The target is a UPF0033 domain-containing protein from Alphaproteobacteria.

Target sequence: MLGYPSKLDAEQLDLDLKGLKCPITILQTKKVLREMNVGELVKVQATDPATVRDFKLLCKTGGHKLLSSSDLDGVFTFVIKKGE

Starting nanobody, numbered sequentially rather than by an antibody scheme: QVQLQESGGGLVQAGGSLTLSCAVSGLSFSRYQMGWFRQAPGKEREFVAAIISIFDITYYTDSVKGRFTISRDNAKNTVFLQMNSLKPEDTAVYYCAAGRYLILNGDIRASQFKYWGQGTQVTVSS

Computed backbone of the complex, before any changes:
Amino acid sequence: MLGYPSKLDAEQLDLDLKGLKCPITILQTKKVLREMNVGELVKVQATDPATVRDFKLLCKTGGHKLLSSSDLDGVFTFVIKKGE
Amino acid sequence: QVQLQESGGGLVQAGGSLTLSCAVSGLSFSRYQMGWFRQAPGKEREFVAAIISIFDITYYTDSVKGRFTISRDNAKNTVFLQMNSLKPEDTAVYYCAAGRYLILNGDIRASQFKYWGQGTQVTVSS
Repeated sequence: MLGYPSKLDAEQLDLDLKGLKCPITILQTKKVLREMNVGELVKVQATDPATVRDFKLLCKTGGHKLLSSSDLDGVFTFVIKKGE
Repeated sequence: QVQLQESGGGLVQAGGSLTLSCAVSGLSFSRYQMGWFRQAPGKEREFVAAIISIFDITYYTDSVKGRFTISRDNAKNTVFLQMNSLKPEDTAVYYCAAGRYLILNGDIRASQFKYWGQGTQVTVSS
């Protein structure tokens, strides 16, 4: 059974990368993930289409879990769980 | 309960300096962006400066660059705004704010801040 923290009780990290492009998007996301504890979540927003592939690769190579990936009107939203 | 309390405002002559303080309680200081906004009579609240505590990244609106410095003291849970070379145009109520967004593109807006102080008046006279 998958459980997320309650939205009422948890502080969520949000990372706004709208308007930024590769490689800045990847570098800033790596920096945030480095400072996070294992199991924590960050929601990332971006507008660079390259982030769709780049964040999948980042999570795979860095051992993080990409819990969701969506596109709404050119704003991509990713939820990433910090791995070991 | 999250509480933000500004202090350090007052009346100062043009060219003078003031230090504003914002005491913060009820939140995990390292996980928030902290900011200063100001509102002059008849104007909308505008961004002044922000600090993203986890990364020590700072942002300033163009009109205060080189004159104002935002800083923090994590042990005291306090954010500061050092204001130098003050001008009459800096006259405003200054608000401390805290938000959960880590805004790394520099587009800092009041809507991104959830918690606000009551404000402290800064008046710069000739």

All structures and changes in binding described here are computed predictions, not measurements.

## Design 1: Tryptophan at 101

The first mutation changes tyrosine 101 to tryptophan in the nanobody's CDR3 loop. The starting nanobody cannot be placed reliably on the target, so the tyrosine's contacts are unknown.

The mutation is predicted to be neutral, and the starting sequence remains the baseline, the best design so far. With the larger ring, the placement is still uncertain.

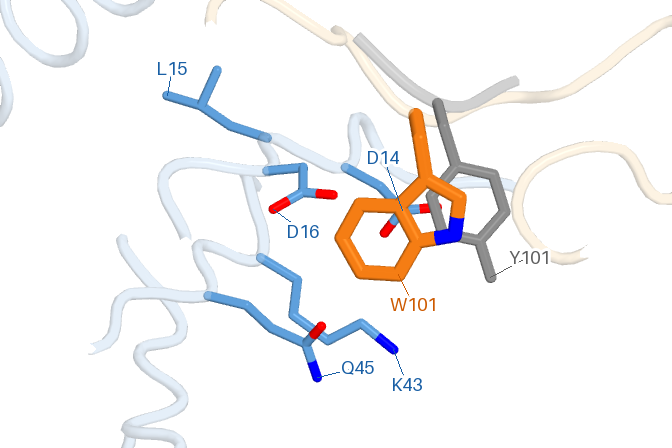
Tyrosine 101 to tryptophan, with the old side chain in gray, the new one in orange and target residues, including Asp14, Asp16 and Gln45, in blue. Each close-up shows one of several predicted models, with close polar atoms joined by dashes; only those that persist from model to model count as bonds in the text.

## Design 2: Arginine at 101

At the same CDR3 position, where no contacts can yet be assigned, this design changes tyrosine 101 to arginine.

Predicted affinity increases, and Arg101 enters the baseline. The complex now has a well-defined arrangement, in which the arginine lies against target Asp14 and Asp16, forms salt bridges with both and hydrogen bonds to target Gln45. Pairing a positive charge with this acidic strand probably outweighs any repulsion from nearby target Lys18.

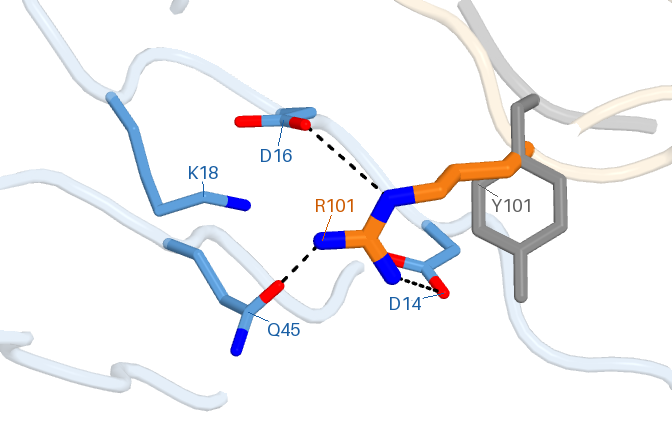
Tyrosine 101 to arginine, with target Asp14, Asp16, Lys18 and Gln45.

## Design 3: Phenylalanine at 102

Next comes leucine 102 to phenylalanine, in CDR3. The leucine rests against target Leu15, and its backbone hydrogen bonds to the backbone of target Asp14 and Asp16.

The design ranks about level with the baseline, so Leu102 stays. Phenylalanine keeps those interactions and reaches target Val32, but the nanobody shifts. Its Phe55 trades target Glu35 for Gln28, while its Ile57 and Asn105 leave target Lys31 and Leu20, respectively. The gains and losses may cancel.

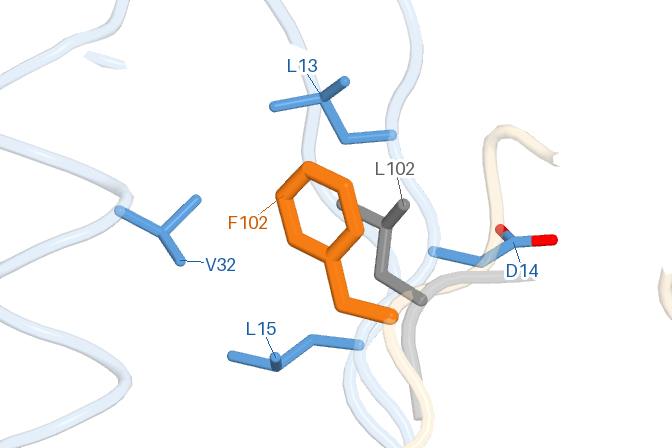
Leucine 102 to phenylalanine, with target Leu13, Asp14, Leu15 and Val32.

## Design 4: Glycine at 28, serine at 31

Two CDR1 mutations come together: serine 28 to glycine and arginine 31 to serine. Ser28 has no consistent target contact, whereas Arg31 leans on target Leu13 and forms a salt bridge with target Glu40.

The calculation disfavors the pair, and neither is kept. The nanobody no longer has a reliable placement. Loss of the salt bridge is a plausible cause, but glycine could also loosen the loop, and this design cannot separate the two.

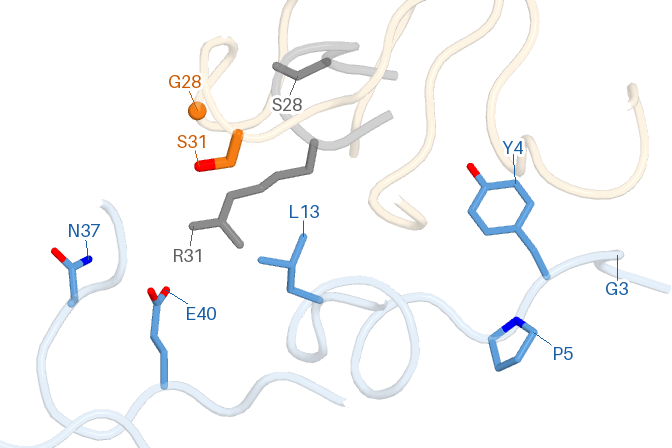
Serine 28 to glycine and arginine 31 to serine, with target residues including Tyr4, Leu13 and Glu40.

## Design 5: Isoleucine at 29

This design changes phenylalanine 29 to isoleucine, at a CDR1 position with no persistent contact with the target.

Predicted affinity is essentially unchanged, and the baseline stands. Ile29 does not engage the target either. The nanobody moves, however: its Phe55 leaves target Glu35 for Leu15 and Gln28, its Ile57 leaves target Lys31, and its Arg101 loses packing against target Asp16. A mutation outside the interface can rearrange modelled contacts without any net benefit.

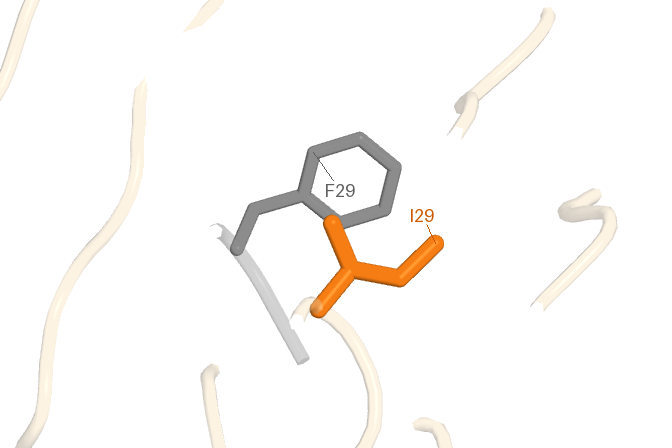
Phenylalanine 29 to isoleucine, with no target residue near enough to draw.

## Design 6: Lysine at 55, histidine at 101

Here phenylalanine 55 to lysine, in CDR2, accompanies arginine 101 to histidine, in CDR3. Phe55 contacts target Val32 and Glu35, while Arg101 pairs with target Asp14 and Asp16 and hydrogen bonds to target Gln45.

The design ranks worse and is set aside. Its binding arrangement is too uncertain to give contacts. Histidine is mostly uncharged at neutral pH, and lysine puts a charge where a hydrophobic ring sat, so either mutation could be responsible.

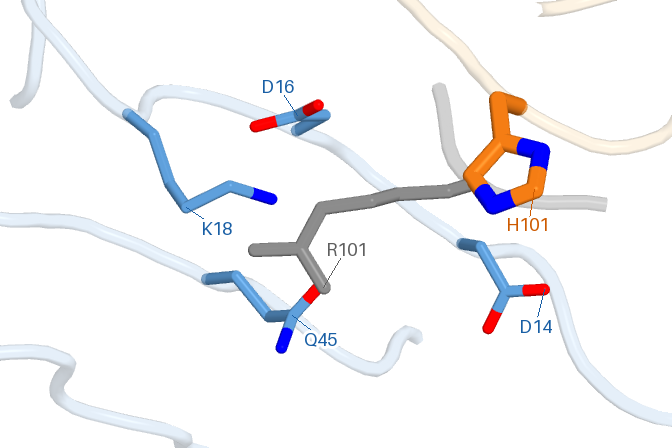
Arginine 101 to histidine, with target Asp14, Asp16, Lys18 and Gln45.

## Design 7: Aspartate at 28

Mutating serine 28 to aspartate adds a negative charge at a CDR1 position that has no regular partner on the target.

The calculation is indifferent, and Ser28 remains. The aspartate finds no partner either, which may explain the result. The nanobody shifts, with its Phe55 moving from target Glu35 to Gln28 and its Ile57 losing target Lys31.

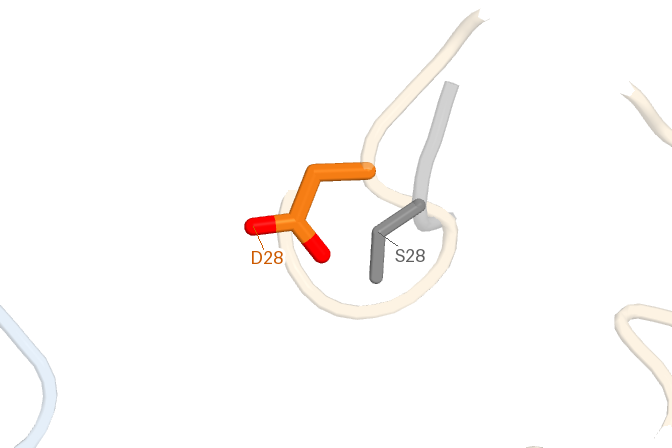
Serine 28 to aspartate, with the old binder superimposed on the new pose and no target residue within drawing range.

## Design 8: Threonine at 104

In CDR3, this design changes leucine 104 to threonine. The leucine sits against target Leu15 and Leu17 and shares a backbone hydrogen bond with target Asp16.

The mutation is predicted to be neutral and is not carried forward. Threonine gives up those contacts, instead touching and hydrogen bonding to target Gln28. In CDR2, Ile54 gains target Val32, Phe55 exchanges target Glu35 for Leu15 and Gln28, and Ile57 loses target Lys31. The new interactions may compensate for the missing leucine.

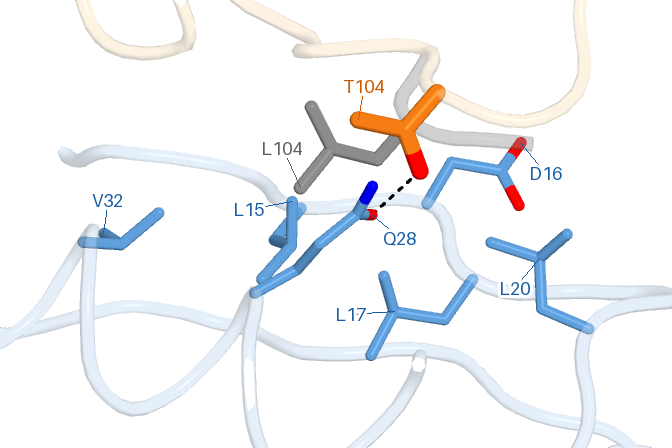
Leucine 104 to threonine, with target residues including Leu15, Asp16, Leu17 and Gln28.

## Design 9: Lysine at 55

Phenylalanine 55 to lysine now appears alone, replacing the CDR2 ring that lies against target Val32 and Glu35.

Predicted affinity decreases, so the baseline is unchanged. Even with binder Arg101 present, this mutation is enough to make the placement unreliable. Although target Glu35 might seem a good partner for lysine, the charge is probably poorly suited to a helix surface that also carries Val32 and Lys31.

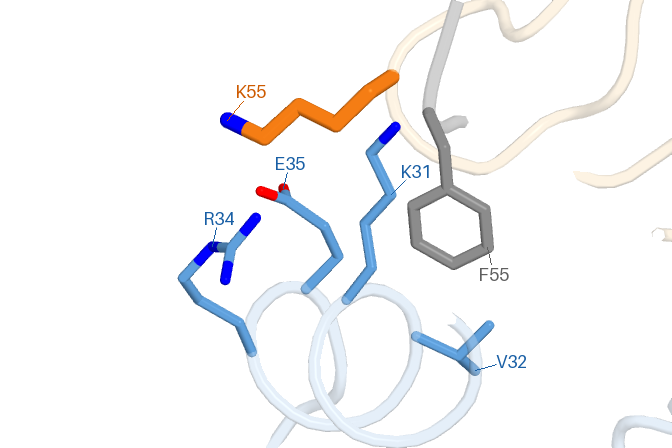
Phenylalanine 55 to lysine, superimposed on the earlier design's pose, with target Lys31, Val32, Arg34 and Glu35.

## Design 10: Phenylalanine at 27

The next mutation is leucine 27 to phenylalanine, in CDR1. The leucine makes no sustained contact with the target.

The ranking hardly moves, and Leu27 is retained. The ring does reach target Leu8, but this contact at the edge of the site appears to add little.

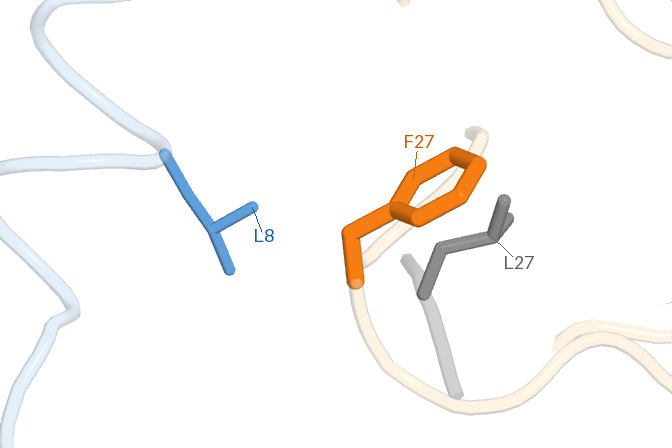
Leucine 27 to phenylalanine, with target Leu8.

## Design 11: Valine at 55

This design changes phenylalanine 55 to valine. In the baseline, the CDR2 ring contacts Val32 and Glu35 on the target helix.

Predicted affinity increases greatly, and Val55 joins the baseline. Valine fits against target Lys31 and Val32, while binder Ile57 loses its contact with that lysine. A compact hydrophobic side chain probably suits this helix better than either a bulky ring or a long, charged one, although the contacts alone do not explain the size of the gain.

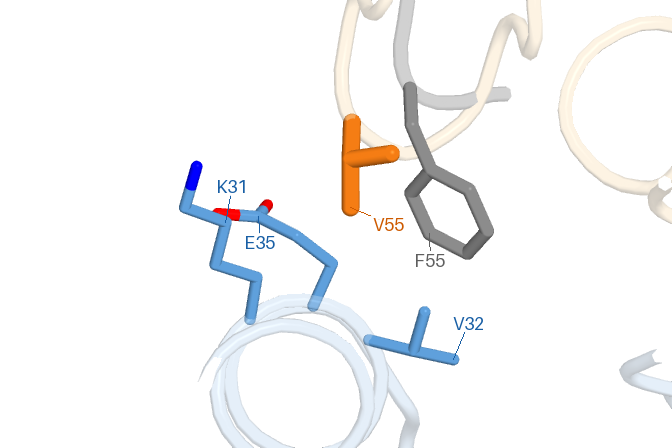
Phenylalanine 55 to valine, with target Lys31, Val32 and Glu35.

## Design 12: Serine at 31

Arginine 31 to serine is now made by itself. This CDR1 arginine lies along target Leu13 and pairs with target Glu40.

The mutation is predicted to be deleterious, and Arg31 stays. Serine only grazes target Glu11 and Leu13, and the salt bridge is gone. With no second mutation to confuse matters, the result suggests that arginine's reach and charge are useful here.

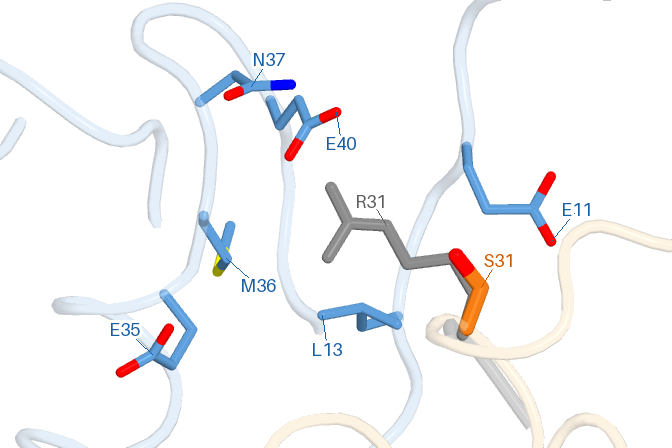
Arginine 31 to serine, with target residues including Glu11, Leu13 and Glu40.

## Design 13: Asparagine at 101

The mutation here is arginine 101 to asparagine. In the current baseline, this CDR3 arginine contacts target Asp14 and Asp16, forms a salt bridge with Asp14 only, and lies near target Lys18 and Lys43.

The design ranks worse and is dropped. Asparagine still touches target Asp14 but loses both the salt bridge and the contact with Asp16. Any relief from repulsion by the lysines seems too small to repay that loss.

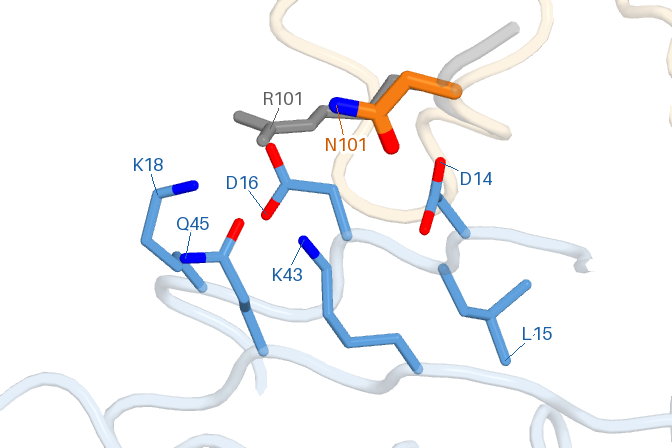
Arginine 101 to asparagine, with target residues including Asp14, Asp16, Lys18 and Lys43.

## Design 14: Serine at 115

At the end of CDR3, tyrosine 115 to serine removes a ring that has no stable contact with the target.

Predicted affinity stays about the same, and the baseline keeps Tyr115. Serine makes no lasting contact either, consistent with a position that contributes little to the interface.

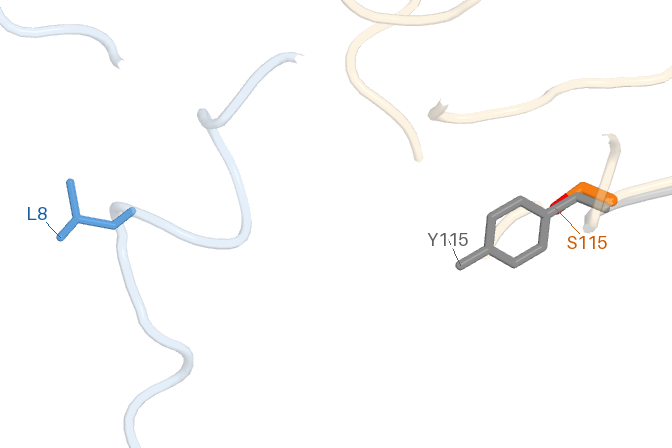
Tyrosine 115 to serine, with target Leu8.

## Design 15: Threonine at 57

This design changes isoleucine 57 to threonine in CDR2, where the isoleucine now only brushes target Gln28.

The mutation is favored by the calculation and becomes part of the baseline. Threonine's contact with target Gln28 is just as faint, and the differences lie elsewhere. Binder Ile54 gains target Val32 as binder Val55 loses it, and binder Arg100 meets target Glu11 in a salt bridge. The benefit may be indirect, with a smaller, more polar residue letting the loops settle differently.

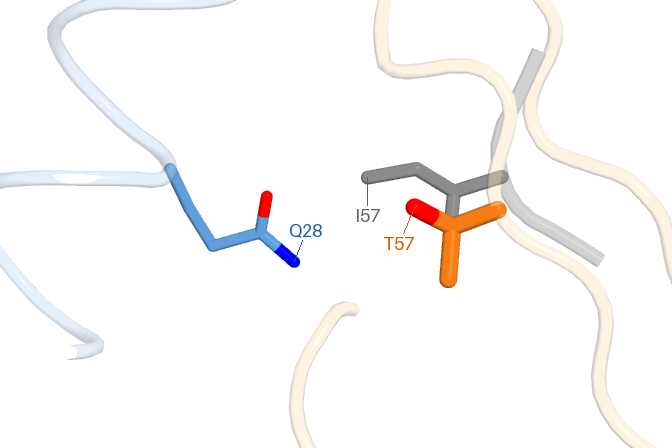
Isoleucine 57 to threonine, with target Gln28.

## Design 16: Isoleucine at 29, methionine at 33

Phenylalanine 29 to isoleucine returns, together with glutamine 33 to methionine. Neither of the old CDR1 residues consistently touches the target.

The design ranks better, and both mutations are carried forward. Neither new residue engages the target, and binder Arg100 loses its packing and salt bridge with target Glu11, so the contacts do not explain the gain. Altered packing within the nanobody is one possibility. Ile29 alone is neutral in design 5, but that is on a different baseline, so Met33 cannot take sole credit.

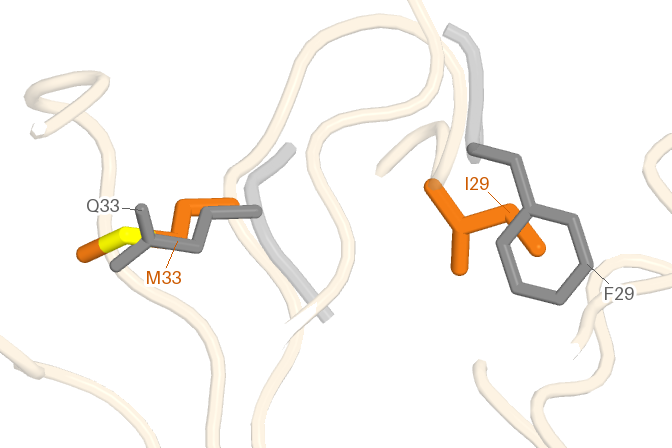
Phenylalanine 29 to isoleucine and glutamine 33 to methionine, with no target residue close enough to show.

## Design 17: Valine at 31, isoleucine at 55

This design combines arginine 31 to valine, in CDR1, with valine 55 to isoleucine, in CDR2. Arg31 contacts target Leu13 and Glu40, and Val55 rests on target Lys31.

Predicted affinity decreases sharply, and both are discarded. Val31 scarcely reaches target Leu13 and cannot form the salt bridge. Ile55 contacts target Lys31 and Val32, but binder Ile54 loses target Leu13 and Val32. Given design 12, removing the arginine probably contributes, though the extra bulk at 55 may also displace its neighbor.

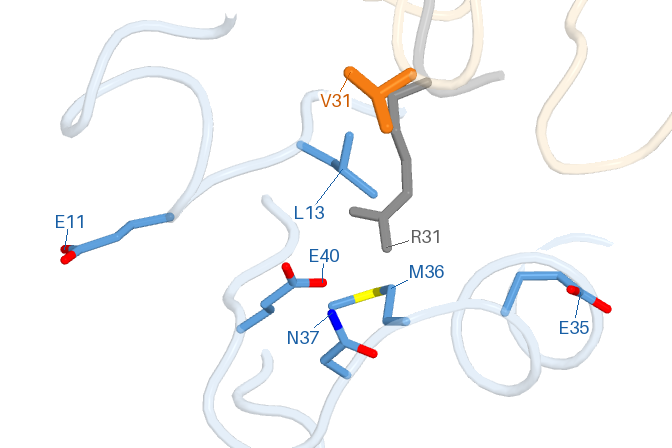
Arginine 31 to valine, with target residues including Glu11, Leu13 and Glu40.

## Design 18: Tyrosine at 101

Mutating arginine 101 to tyrosine restores the starting residue in CDR3. The arginine lies against target Asp14 and Asp16, with a salt bridge to the former.

The calculation strongly disfavors the reversal, so Arg101 remains. Tyrosine touches only target Asp14, with no charge pairing, and binder Ile54 loses target Leu13. The mutations acquired elsewhere apparently cannot substitute for a positive charge at this acidic patch.

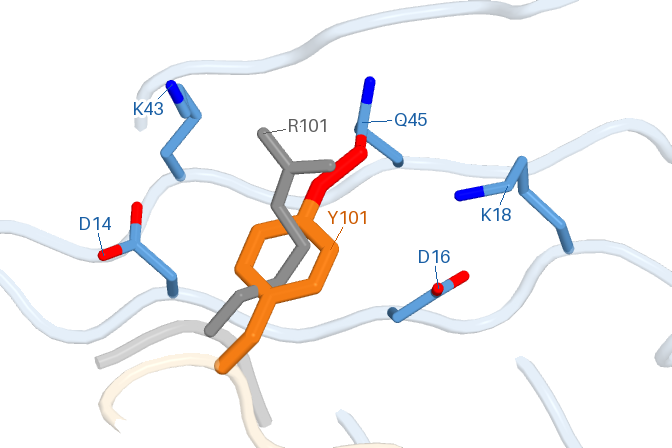
Arginine 101 to tyrosine, with target Asp14, Asp16, Lys18, Lys43 and Gln45.

## Design 19: Tyrosine at 103

This design changes isoleucine 103 to tyrosine, at a CDR3 position that sits against target Asp16.

The mutation is predicted to be neutral, and Ile103 is kept. Tyrosine contacts the same aspartate and gains no other partner, which is probably why the larger ring brings no advantage.

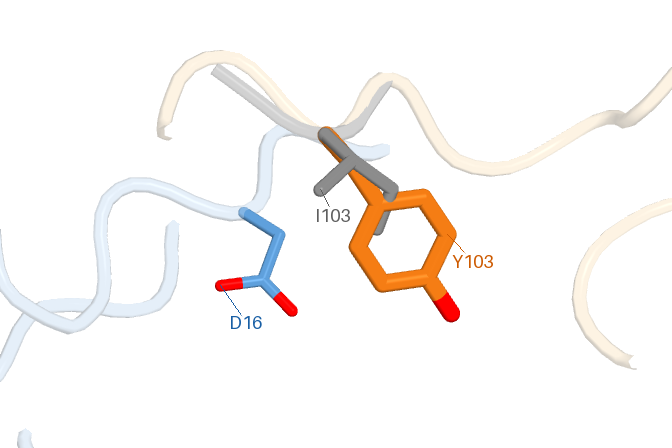
Isoleucine 103 to tyrosine, with target Asp16.

## The best design and what the predictions favor

Design 16 is the best overall, ranking far better than the start and having a confidently predicted interface. It carries phenylalanine 29 to isoleucine, glutamine 33 to methionine, phenylalanine 55 to valine, isoleucine 57 to threonine and tyrosine 101 to arginine.

Final sequence: QVQLQESGGGLVQAGGSLTLSCAVSGLSISRYMMGWFRQAPGKEREFVAAIISIVDTTYYTDSVKGRFTISRDNAKNTVFLQMNSLKPEDTAVYYCAAGRRLILNGDIRASQFKYWGQGTQVTVSS

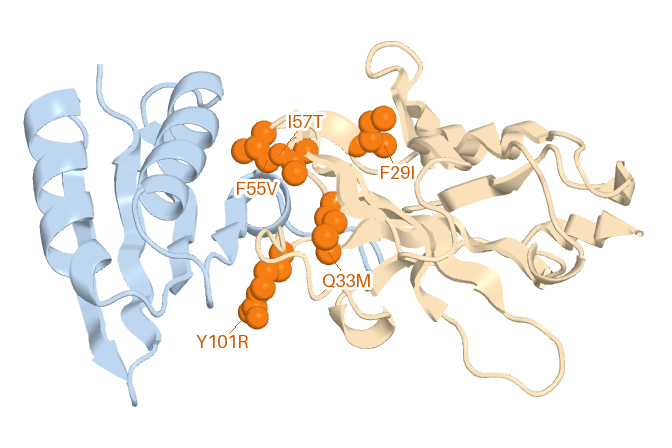
The whole final complex, with the target in pale blue, the binder in pale orange and the side chains that differ from the start as orange spheres.

The predictions favor a binder whose CDR3 runs along the target strand from Asp14 to Leu17. Binder Leu102 and Leu104 hydrogen bond to its backbone and together cover target Leu15 and Leu17. Around them, binder Arg100, Ile103 and Asn105 contact target Asp9, Asp16 and Leu20, respectively. This segment tolerates the substitutions tried at 102, 103 and 104, but gains nothing from them.

Long, positively charged side chains are preferred at two binder positions: Arg101, facing target Asp14 and Asp16, and Arg31, reaching past target Leu13 to Glu40. Against the target helix, binder Ile54 supplies hydrophobic packing, and the calculation favors a small hydrophobic valine at 55 and threonine over isoleucine at 57. Binder Ile29 and Met33 are favored as a pair, for reasons the contacts do not reveal.

The predictions argue against replacing either Arg31 or Arg101 with an uncharged residue, and against lysine or a bulky phenylalanine at binder position 55. They also give little reason to add aromatic bulk at binder positions 27, 102 or 103, even where it creates a new contact.